The target was the ubiquitin-like domain-containing protein from Flavobacteriales.

Target sequence: MATLNLINSTTGEEYEVPGIEFAEVTPKDILGSEDLGLPAPPAGQKWNLLRGSQVVDENTTLEKLGFQDGDKAQIMAKVQGA

Starting antibody Fv, numbered sequentially along each chain: VH: DVQLQESGPSLVKPSQTLSLTCSVTGDSITSDDYSWIRKFPGNRLEYMGYVSDRGSTYYNPSLKSRISITRDTSKNQYYLDLNSVTTEDTATYYCANSDKGYWGQGTLVTVSA VL: DIVLTQSPATLSVTPGNSVSLSCRASQSVYILLHWYQQKSHESPRLLIKYATQLQSGIPSRFSGSGSGTDFTLSINSVETEDFGMYFCQQGNSLPATFGGGTKLEIK

Computed backbone of the complex, before any changes:
Amino acid sequence: MATLNLINSTTGEEYEVPGIEFAEVTPKDILGSEDLGLPAPPAGQKWNLLRGSQVVDENTTLEKLGFQDGDKAQIMAKVQGA
Amino acid sequence: DVQLQESGPSLVKPSQTLSLTCSVTGDSITSDDYSWIRKFPGNRLEYMGYVSDRGSTYYNPSLKSRISITRDTSKNQYYLDLNSVTTEDTATYYCANSDKGYWGQGTLVTVSA
Amino acid sequence: DIVLTQSPATLSVTPGNSVSLSCRASQSVYILLHWYQQKSHESPRLLIKYATQLQSGIPSRFSGSGSGTDFTLSINSVETEDFGMYFCQQGNSLPATFGGGTKLEIK
């Protein structure tokens, strides 16, 4: 069980997400969670997770993406289908 | 391997509805977003709209209420309808999964009297 | 709509030389800028996503740089198969938009 710290790249707002099994959880699972208090992205957009400066695959587990306990990661809204 | 293929008429008369089908193999259309993009003569590309993994749609405002994108998940197909076409709608039409970079081969549709 | 301006419109190069293609956005698109190649009678081929992320199967002679409004696609040691059209696309604002393209041709 590990913690990931999210930073909204537009607002600078931070969200702590504890209790994650990095071997089983994907960015899609995290960013789709209702419990984070993330604002809804604008219509036609969805949140994406960055590792450093790179947008990561939303369907690969956090462990396979190389995330470690306590990491900070940015989130960014992008246009769906683009 | 994900493959996309457009099908439909290559010639449509003005004022008619242009209807195209995208057939997707190698992935479910409910697992990703799928879009329609067209390329006009002179190499100008226009993003037309998408249907999301959950079935919601977006349409480019430049197409106003003329565009409709629908899908049939049992056939793994999604569709483009463009109403009231004019000769300015002559273009090569592509279906695409932009997130993964997969595009169909494109189908030229000519609008001519 | 966000306008993407590509320059030059045509770029003539001798194989083996290196080139840079420019894409400028009318407002910030952050890193949400992608590069495509399209050869005659082919579908667009995704080269680079998110300004810098080289796609699987794309030769390492391709690279991307930039953020905000000013973006560059670089090709080190151009090969004969690289000739064709290059388009940038932004995914920051609806509708997604494309640049007008740069034609890379043999000198």
């Amino acid at each position: 069980m590990a913690t990931l710290n999210l930073i909204n790249s537009t607002t600078g707002e931070e969200y702590e997400v504890p209790g994650i099994e990095f071997a089983e959880v994907t960015p899609k699972d995290i960013l789709g969670s209702e419990d984070l208090g993330l604002p809804a992205p604008p219509a036609g957009q969805k949140w994406n997770l960055l590792r450093g400066s790179q947008v990561v695959d939303e369907n690969t587990t956090l462990e396979k993406l190389g995330f470690q306990d306590g990491d900070k990661a940015q989130i960014m809204a992008k246009v769906q289908g683009a | 391997d994900v493959q996309l293929q457009e099908s439909g008429p290559s010639l449509v008369k003005p004022s008619q509805t242009l209807s195209l089908t995208c057939s997707v193999t190698g992935d479910s259309i409910t697992s990703d977003d799928y879009s329609w993009i067209r390329k006009f003569p002179g190499n100008r590309l226009e993003y037309m709209g998408y249907v999301s993994d959950r079935g919601s749609t977006y349409y480019n405002p430049s197409l106003k209420s003329r565009i409709s994108i629908t899908r049939d998940t049992s056939k793994n197909q999604y569709y483009l309808d463009l109403n009231s076409v004019t000769t300015e709608d002559t273009a090569t039409y592509y279906c695409a999964n932009s997130d993964k970079g997969y595009w169909g081969q494109g189908t030229l549709v000519t609008v001519s009297a | 709509d966000i306008v993407l301006t590509q320059s030059p419109a045509t770029l003539s190069v001798t194989p083996g030389n290196s080139v840079s293609l420019s894409c400028r956005a009318s407002q910030s698109v952050y890193i949400l800028l992608h590069w495509y190649q399209q050869k005659s009678h082919e579908s667009p081929r995704l080269l680079i996503k998110y300004a810098t992320q080289l796609q699987s199967g794309i030769p390492s002679r391709f690279s991307g740089s930039g953020s905000g409004t000013d973006f560059t696609l670089s090709i080190n040691s151009v090969e004969t198969e690289d000739f064709g059209m290059y388009f940038c696309q932004q995914g920051n604002s609806l509708p997604a938009t494309f640049g007008g393209g740069t034609k890379l041709e043999i000198k």

All structures and outcomes here were computed, and no affinity was measured.

## Candidate 1

VH Ser98 to Lys, in CDR-H3, was predicted to bind far more weakly than the starting design, which was the first baseline. Serine had hydrogen-bonded to the backbone of target Gly81 and rested against Ala82. The lysine variant could not be placed reliably, so its contacts offered no explanation.

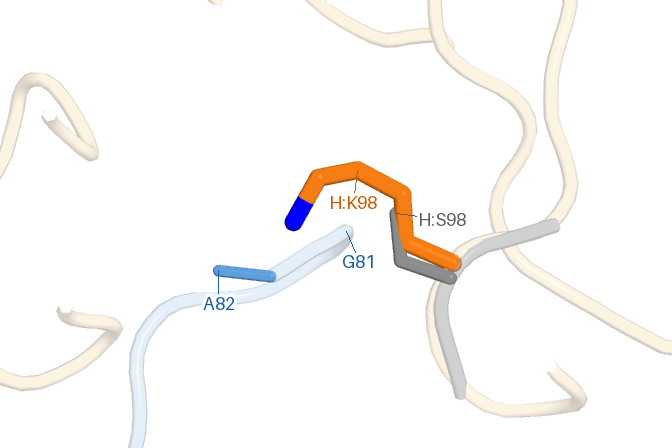
VH Ser98 (gray) to Lys (orange), with target Gly81 and Ala82 (blue). These views use one predicted model apiece and draw its polar contacts as dashes; a bond that most other predictions lack is treated as absent in the text.

## Candidate 2

The predicted effect of VL Leu94 to Met, in CDR-L3, was an improvement, and it became the baseline. Leucine had contacted target Gly44 and Val79; methionine kept only Val79, while VH Tyr58 met Gly44. Backbone hydrogen bonds from VH Asp33 and Tyr47 to target Gly81, and from VH Tyr50 to Gly44, disappeared. The flexible, unbranched side chain may have let the interface settle differently.

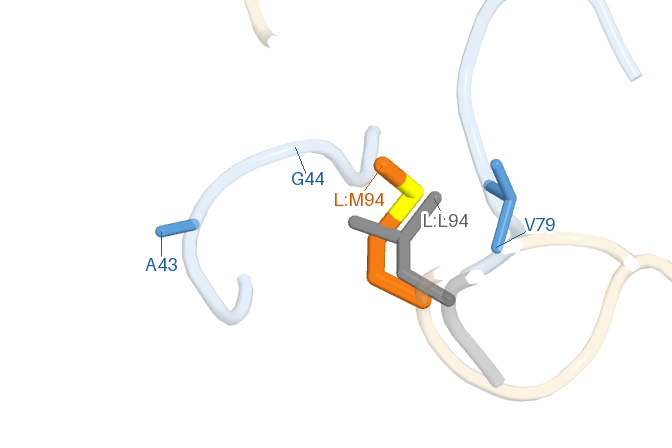
VL Leu94 to Met, with target Ala43, Gly44 and Val79.

## Candidate 3

With VL Ala96 to Ser, in CDR-L3, the modelled complex was tighter than the baseline, and the substitution was carried forward. Both residues only grazed target Val79 and Ala82, leaving the gain unexplained.

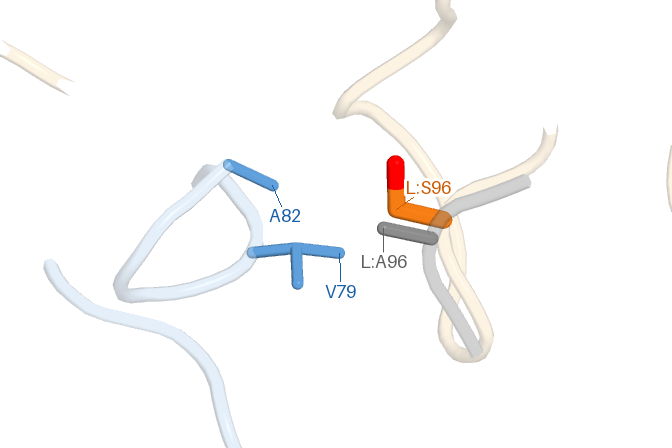
VL Ala96 to Ser, with target Val79 and Ala82.

## Candidate 4

The reversion VL Met94 to Leu underperformed the baseline in prediction. Leucine regained target Gly44, and VH Asp33 and Tyr47 again bonded to the Gly81 backbone. However, VH Asp33 lost its hydrogen bond to target Gln80, VH Tyr47 left Val79, and VH Tyr50 no longer lay against Gly44. Methionine apparently supported a better arrangement of the neighboring VH residues.

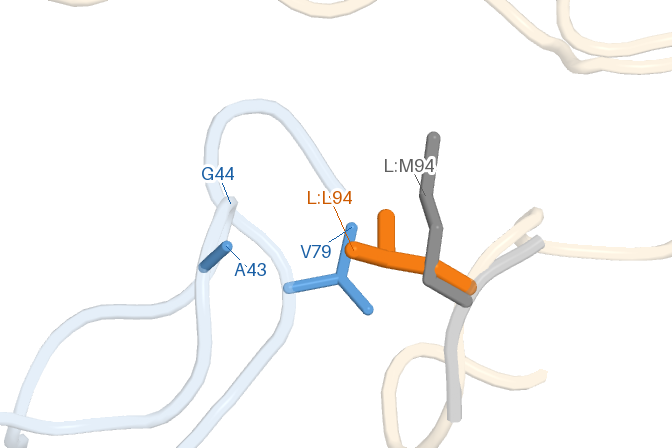
VL Met94 to Leu, with target Ala43, Gly44 and Val79.

## Candidate 5

Applied to the baseline, VH Asp53 to Tyr, in CDR-H2, was computed to disfavor binding. A salt bridge to the target's helical Lys28 gave way to simple packing. VH Ser31 gained a backbone hydrogen bond to that lysine, but VH Asp99 neared the like-charged target Glu58. The lost charge pairing probably mattered.

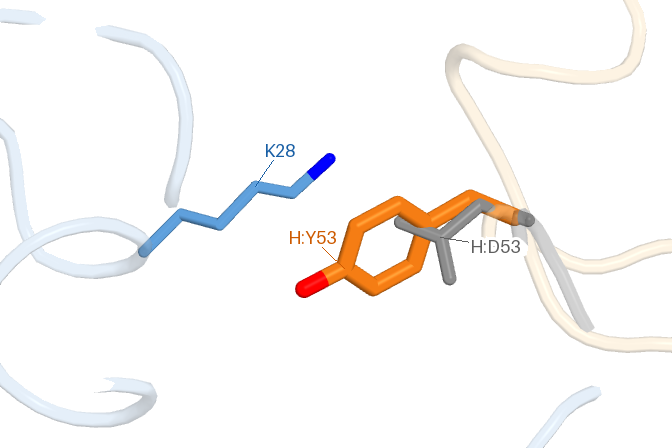
VH Asp53 to Tyr, with target Lys28.

## Candidate 6

VL Tyr50 to Leu, in CDR-L2, gave a much weaker predicted binder than the baseline. The ring had spanned target Val55 and Lys78, whereas leucine reached only Val55. Losses elsewhere included the salt bridge from VH Asp99 to target Lys46 and the hydrogen bond from VL Gln53 to the Val55 backbone. A broad aromatic face seemed better suited to covering both residues.

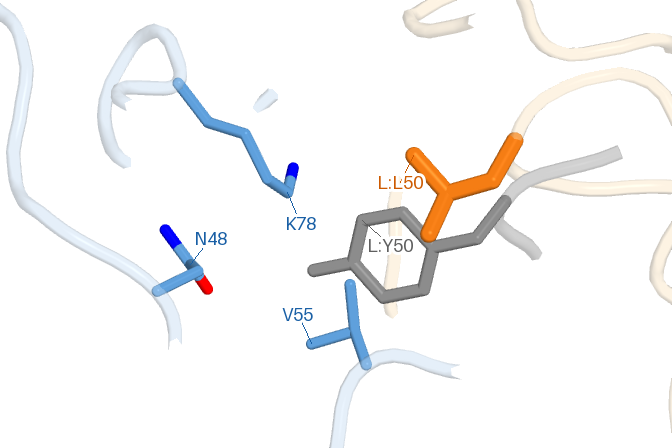
VL Tyr50 to Leu, with target Asn48, Val55 and Lys78.

## Candidate 7

The computed effect of VH Ser52 to Gln, in CDR-H2, was a reduction in binding. Serine had scarcely reached target Gln80, while the longer glutamine lay against Lys46. That lysine lost its salt bridge with VH Asp99, and Gln80 lost its hydrogen bond with VH Tyr50, suggesting that the added bulk disturbed established polar pairs.

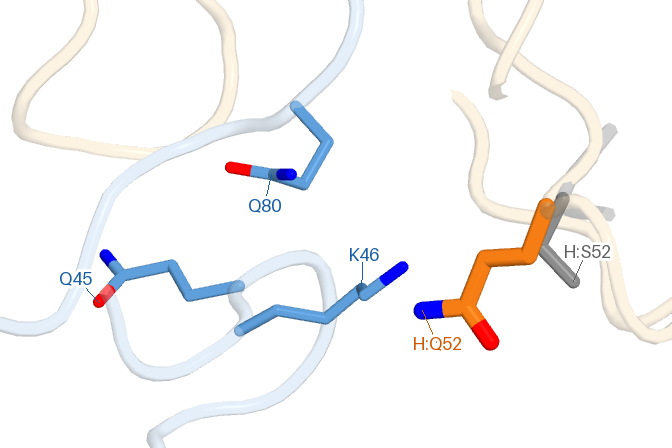
VH Ser52 to Gln, with target Gln45, Lys46 and Gln80.

## Candidate 8

The complex bearing VL Leu32 to Arg, in CDR-L1, was expected to be far looser than the baseline. Arginine kept leucine's contacts with target Met76 and Lys78 and added a hydrogen bond to the Ala77 backbone. Yet VL Tyr50 lost Lys78, and the backbone of VL Asn92 lost its bond to target Gln45. A long, positive side chain probably fitted poorly beside the lysine.

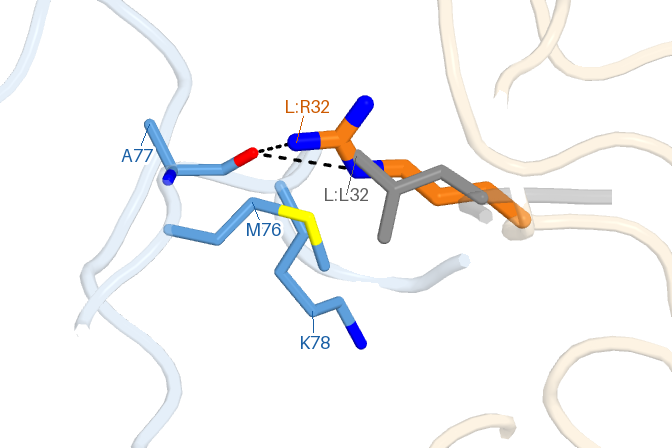
VL Leu32 to Arg, with target Met76, Ala77 and Lys78.

## Candidate 9

VH Ser98 to Lys, tried on the updated baseline, fell short of it in prediction. Lysine lay against target Gly81 and Ala82 but lacked serine's hydrogen bond to the Gly81 backbone. VL Tyr50 gained a bond to target Lys78, while VL His34 lost its bond to the Ala82 backbone and VL Tyr30 left Met76. The target's C-terminal tail appeared to prefer a small hydroxyl-bearing partner here.

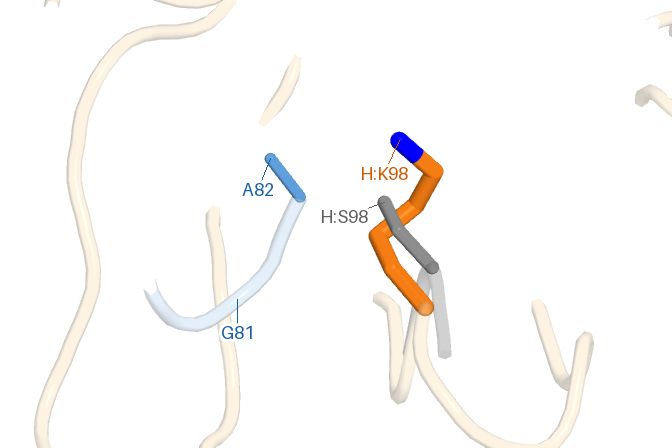
VH Ser98 to Lys, with target Gly81 and Ala82.

## Candidate 10

VL Tyr30 to Leu, in CDR-L1, was predicted to favor binding and joined the baseline. Both side chains contacted target Met76, but VH Ser35 now also rested against target Gly81, and VH Tyr47 against Ala82. A compact aliphatic group may have suited the methionine while letting the tail sit more closely.

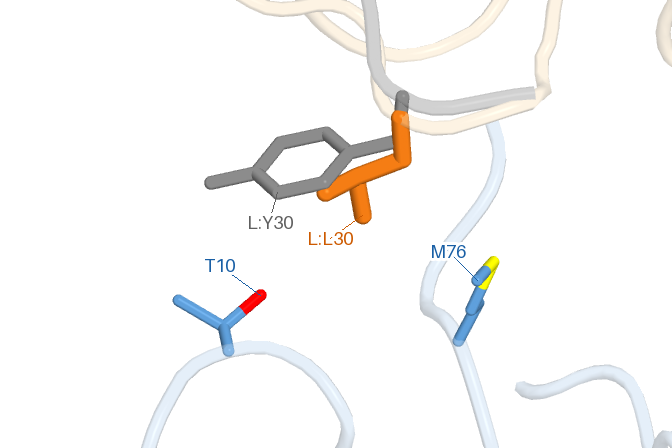
VL Tyr30 to Leu, with target Thr10 and Met76.

## Candidate 11

As a variant of the baseline, VH Asp33 to Gln, in CDR-H1, was a far weaker binder in the model. Aspartate had formed a salt bridge with target Lys46 and a hydrogen bond with Gln80. Glutamine made neither, merely lying against Gln80 and Gly81, and VH Ser35 lost its packing with Gly81. The short, charged side chain was probably central to this polar network.

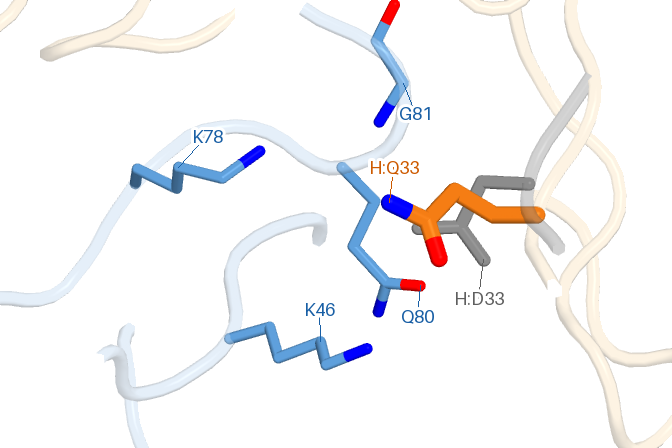
VH Asp33 to Gln, with target Lys46, Lys78, Gln80 and Gly81.

## Candidate 12

The predicted effect of VL Met94 to Leu, now with VL Leu30 present, was a large reduction in binding. Leucine again added target Gly44 to its Val79 contact. VH Tyr47 left Val79 and bonded to the Gly81 backbone, VH Ser35 lost Gly81, and VH Asp99 approached target Glu58. This reinforced the inference that methionine helped VH seat the tail.

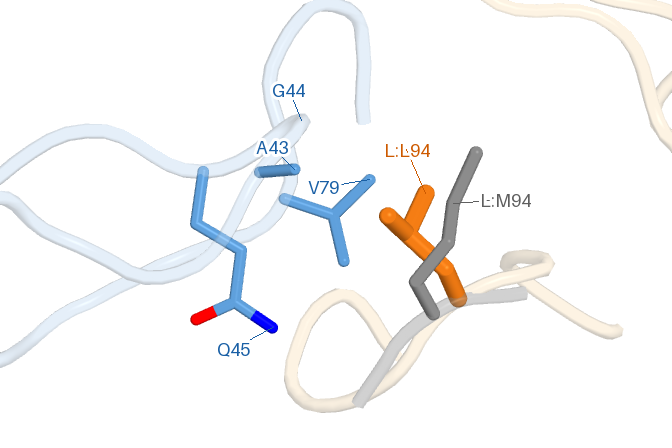
VL Met94 to Leu, with target Ala43, Gly44, Gln45 and Val79.

## Candidate 13

With VH Tyr50 to Leu, in CDR-H2, the modelled complex was looser than the baseline. Tyrosine had covered target Gly44 and Gln80 and hydrogen-bonded to the latter; leucine retained only packing with Gln80. VH Ser35 also lost target Gly81, and VH Tyr47 lost Ala82. Nonpolar bulk alone seemed insufficient.

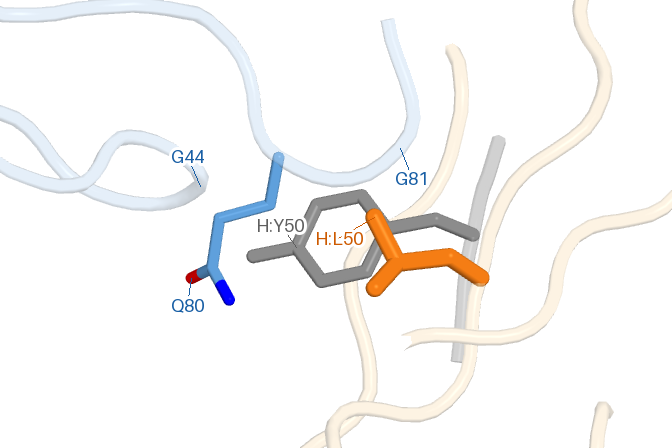
VH Tyr50 to Leu, with target Gly44, Gln80 and Gly81.

## Candidate 14

VL Leu32 to Ile roughly matched the baseline in prediction and was not adopted. Isoleucine preserved the contacts with target Met76 and Lys78, suggesting that nonpolar character and size mattered more than branching.

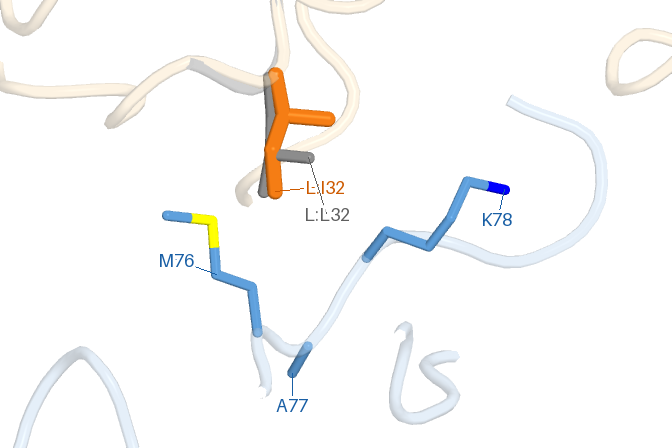
VL Leu32 to Ile, with target Met76, Ala77 and Lys78.

## Candidate 15

VH Tyr50 to Thr was computed to disfavor binding relative to the baseline. Threonine contacted target Gln80 and bonded to its backbone but did not reach Gly44. VH Tyr58 gained Gln80, while VH Asp33 lost its bond to that residue and VH Tyr47 left target Val79. Since leucine also fell short, the position probably needed tyrosine's reach and hydroxyl together.

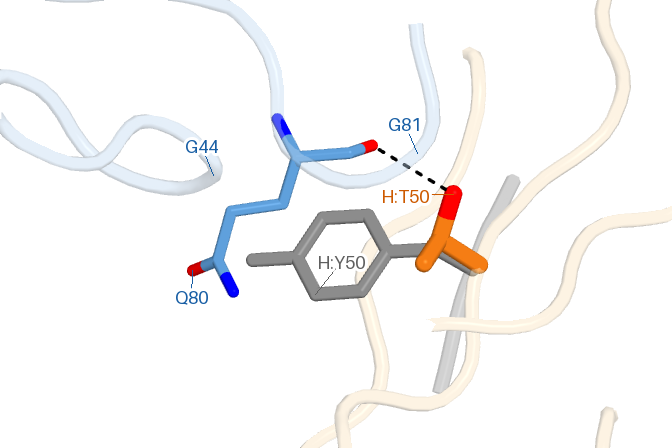
VH Tyr50 to Thr, with target Gly44, Gln80 and Gly81.

## Candidate 16

VL Ile31 to Leu, in CDR-L1, gave a predicted binder about as effective as the baseline and was not retained. Leucine kept the contact with target Met76 and added Ser53, with no evident benefit.

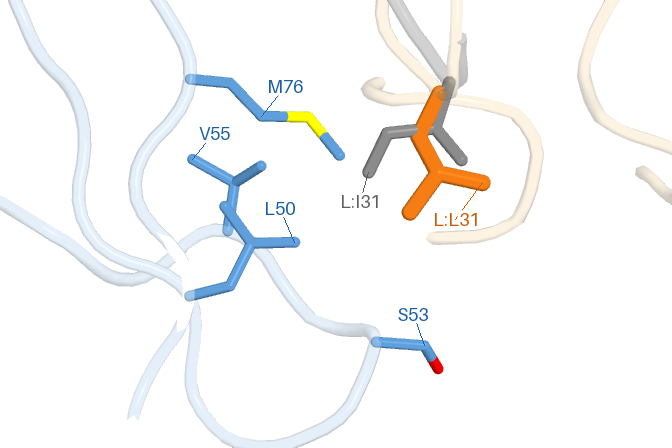
VL Ile31 to Leu, with target Leu50, Ser53, Val55 and Met76.

## Final design

The best design was candidate 10, which combined VL Tyr30 to Leu, Leu94 to Met and Ala96 to Ser with an unchanged VH. It was predicted to bind far better than the starting design, with a confidently modelled interface.

Final sequence: VH: DVQLQESGPSLVKPSQTLSLTCSVTGDSITSDDYSWIRKFPGNRLEYMGYVSDRGSTYYNPSLKSRISITRDTSKNQYYLDLNSVTTEDTATYYCANSDKGYWGQGTLVTVSA VL: DIVLTQSPATLSVTPGNSVSLSCRASQSVLILLHWYQQKSHESPRLLIKYATQLQSGIPSRFSGSGSGTDFTLSINSVETEDFGMYFCQQGNSMPSTFGGGTKLEIK

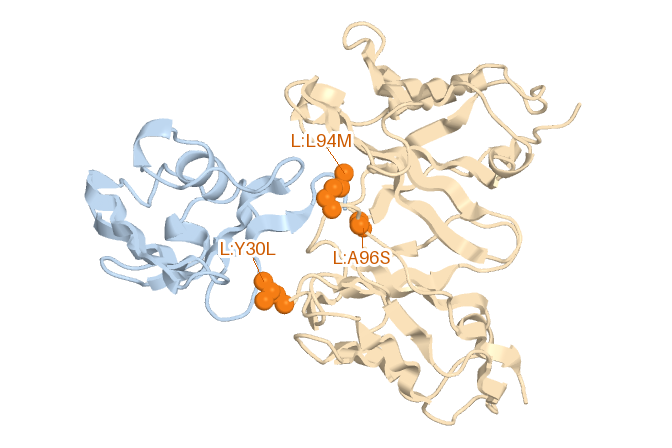
The final complex, with the target pale blue, the binder pale orange and the substituted side chains as orange spheres.

## What the predictions favored

The predictions favored acidic partners for the target's lysines: VH Asp53 for Lys28, VH Asp33 for Lys46, and VH Asp99, itself never varied, for Lys46 and Lys78. Target Met76 suited aliphatic side chains at VL 30, 31 and 32, with leucine and isoleucine interchangeable at the last two. Tyrosine was preferred at VL 50, across target Val55 and Lys78, and at VH 50, across Gly44 and Gln80. Beside target Val79, methionine was favored at VL 94 and, for unclear reasons, serine at VL 96. The backbone of the target's tail was held by hydrogen bonds from residues including VH Ser35, VH Ser98 and VL His34.

The predictions argued against neutralizing VH Asp33 or Asp53, shrinking either Tyr50, restoring leucine at VL 94, placing arginine at VL 32, or putting long side chains in place of VH Ser52 or Ser98.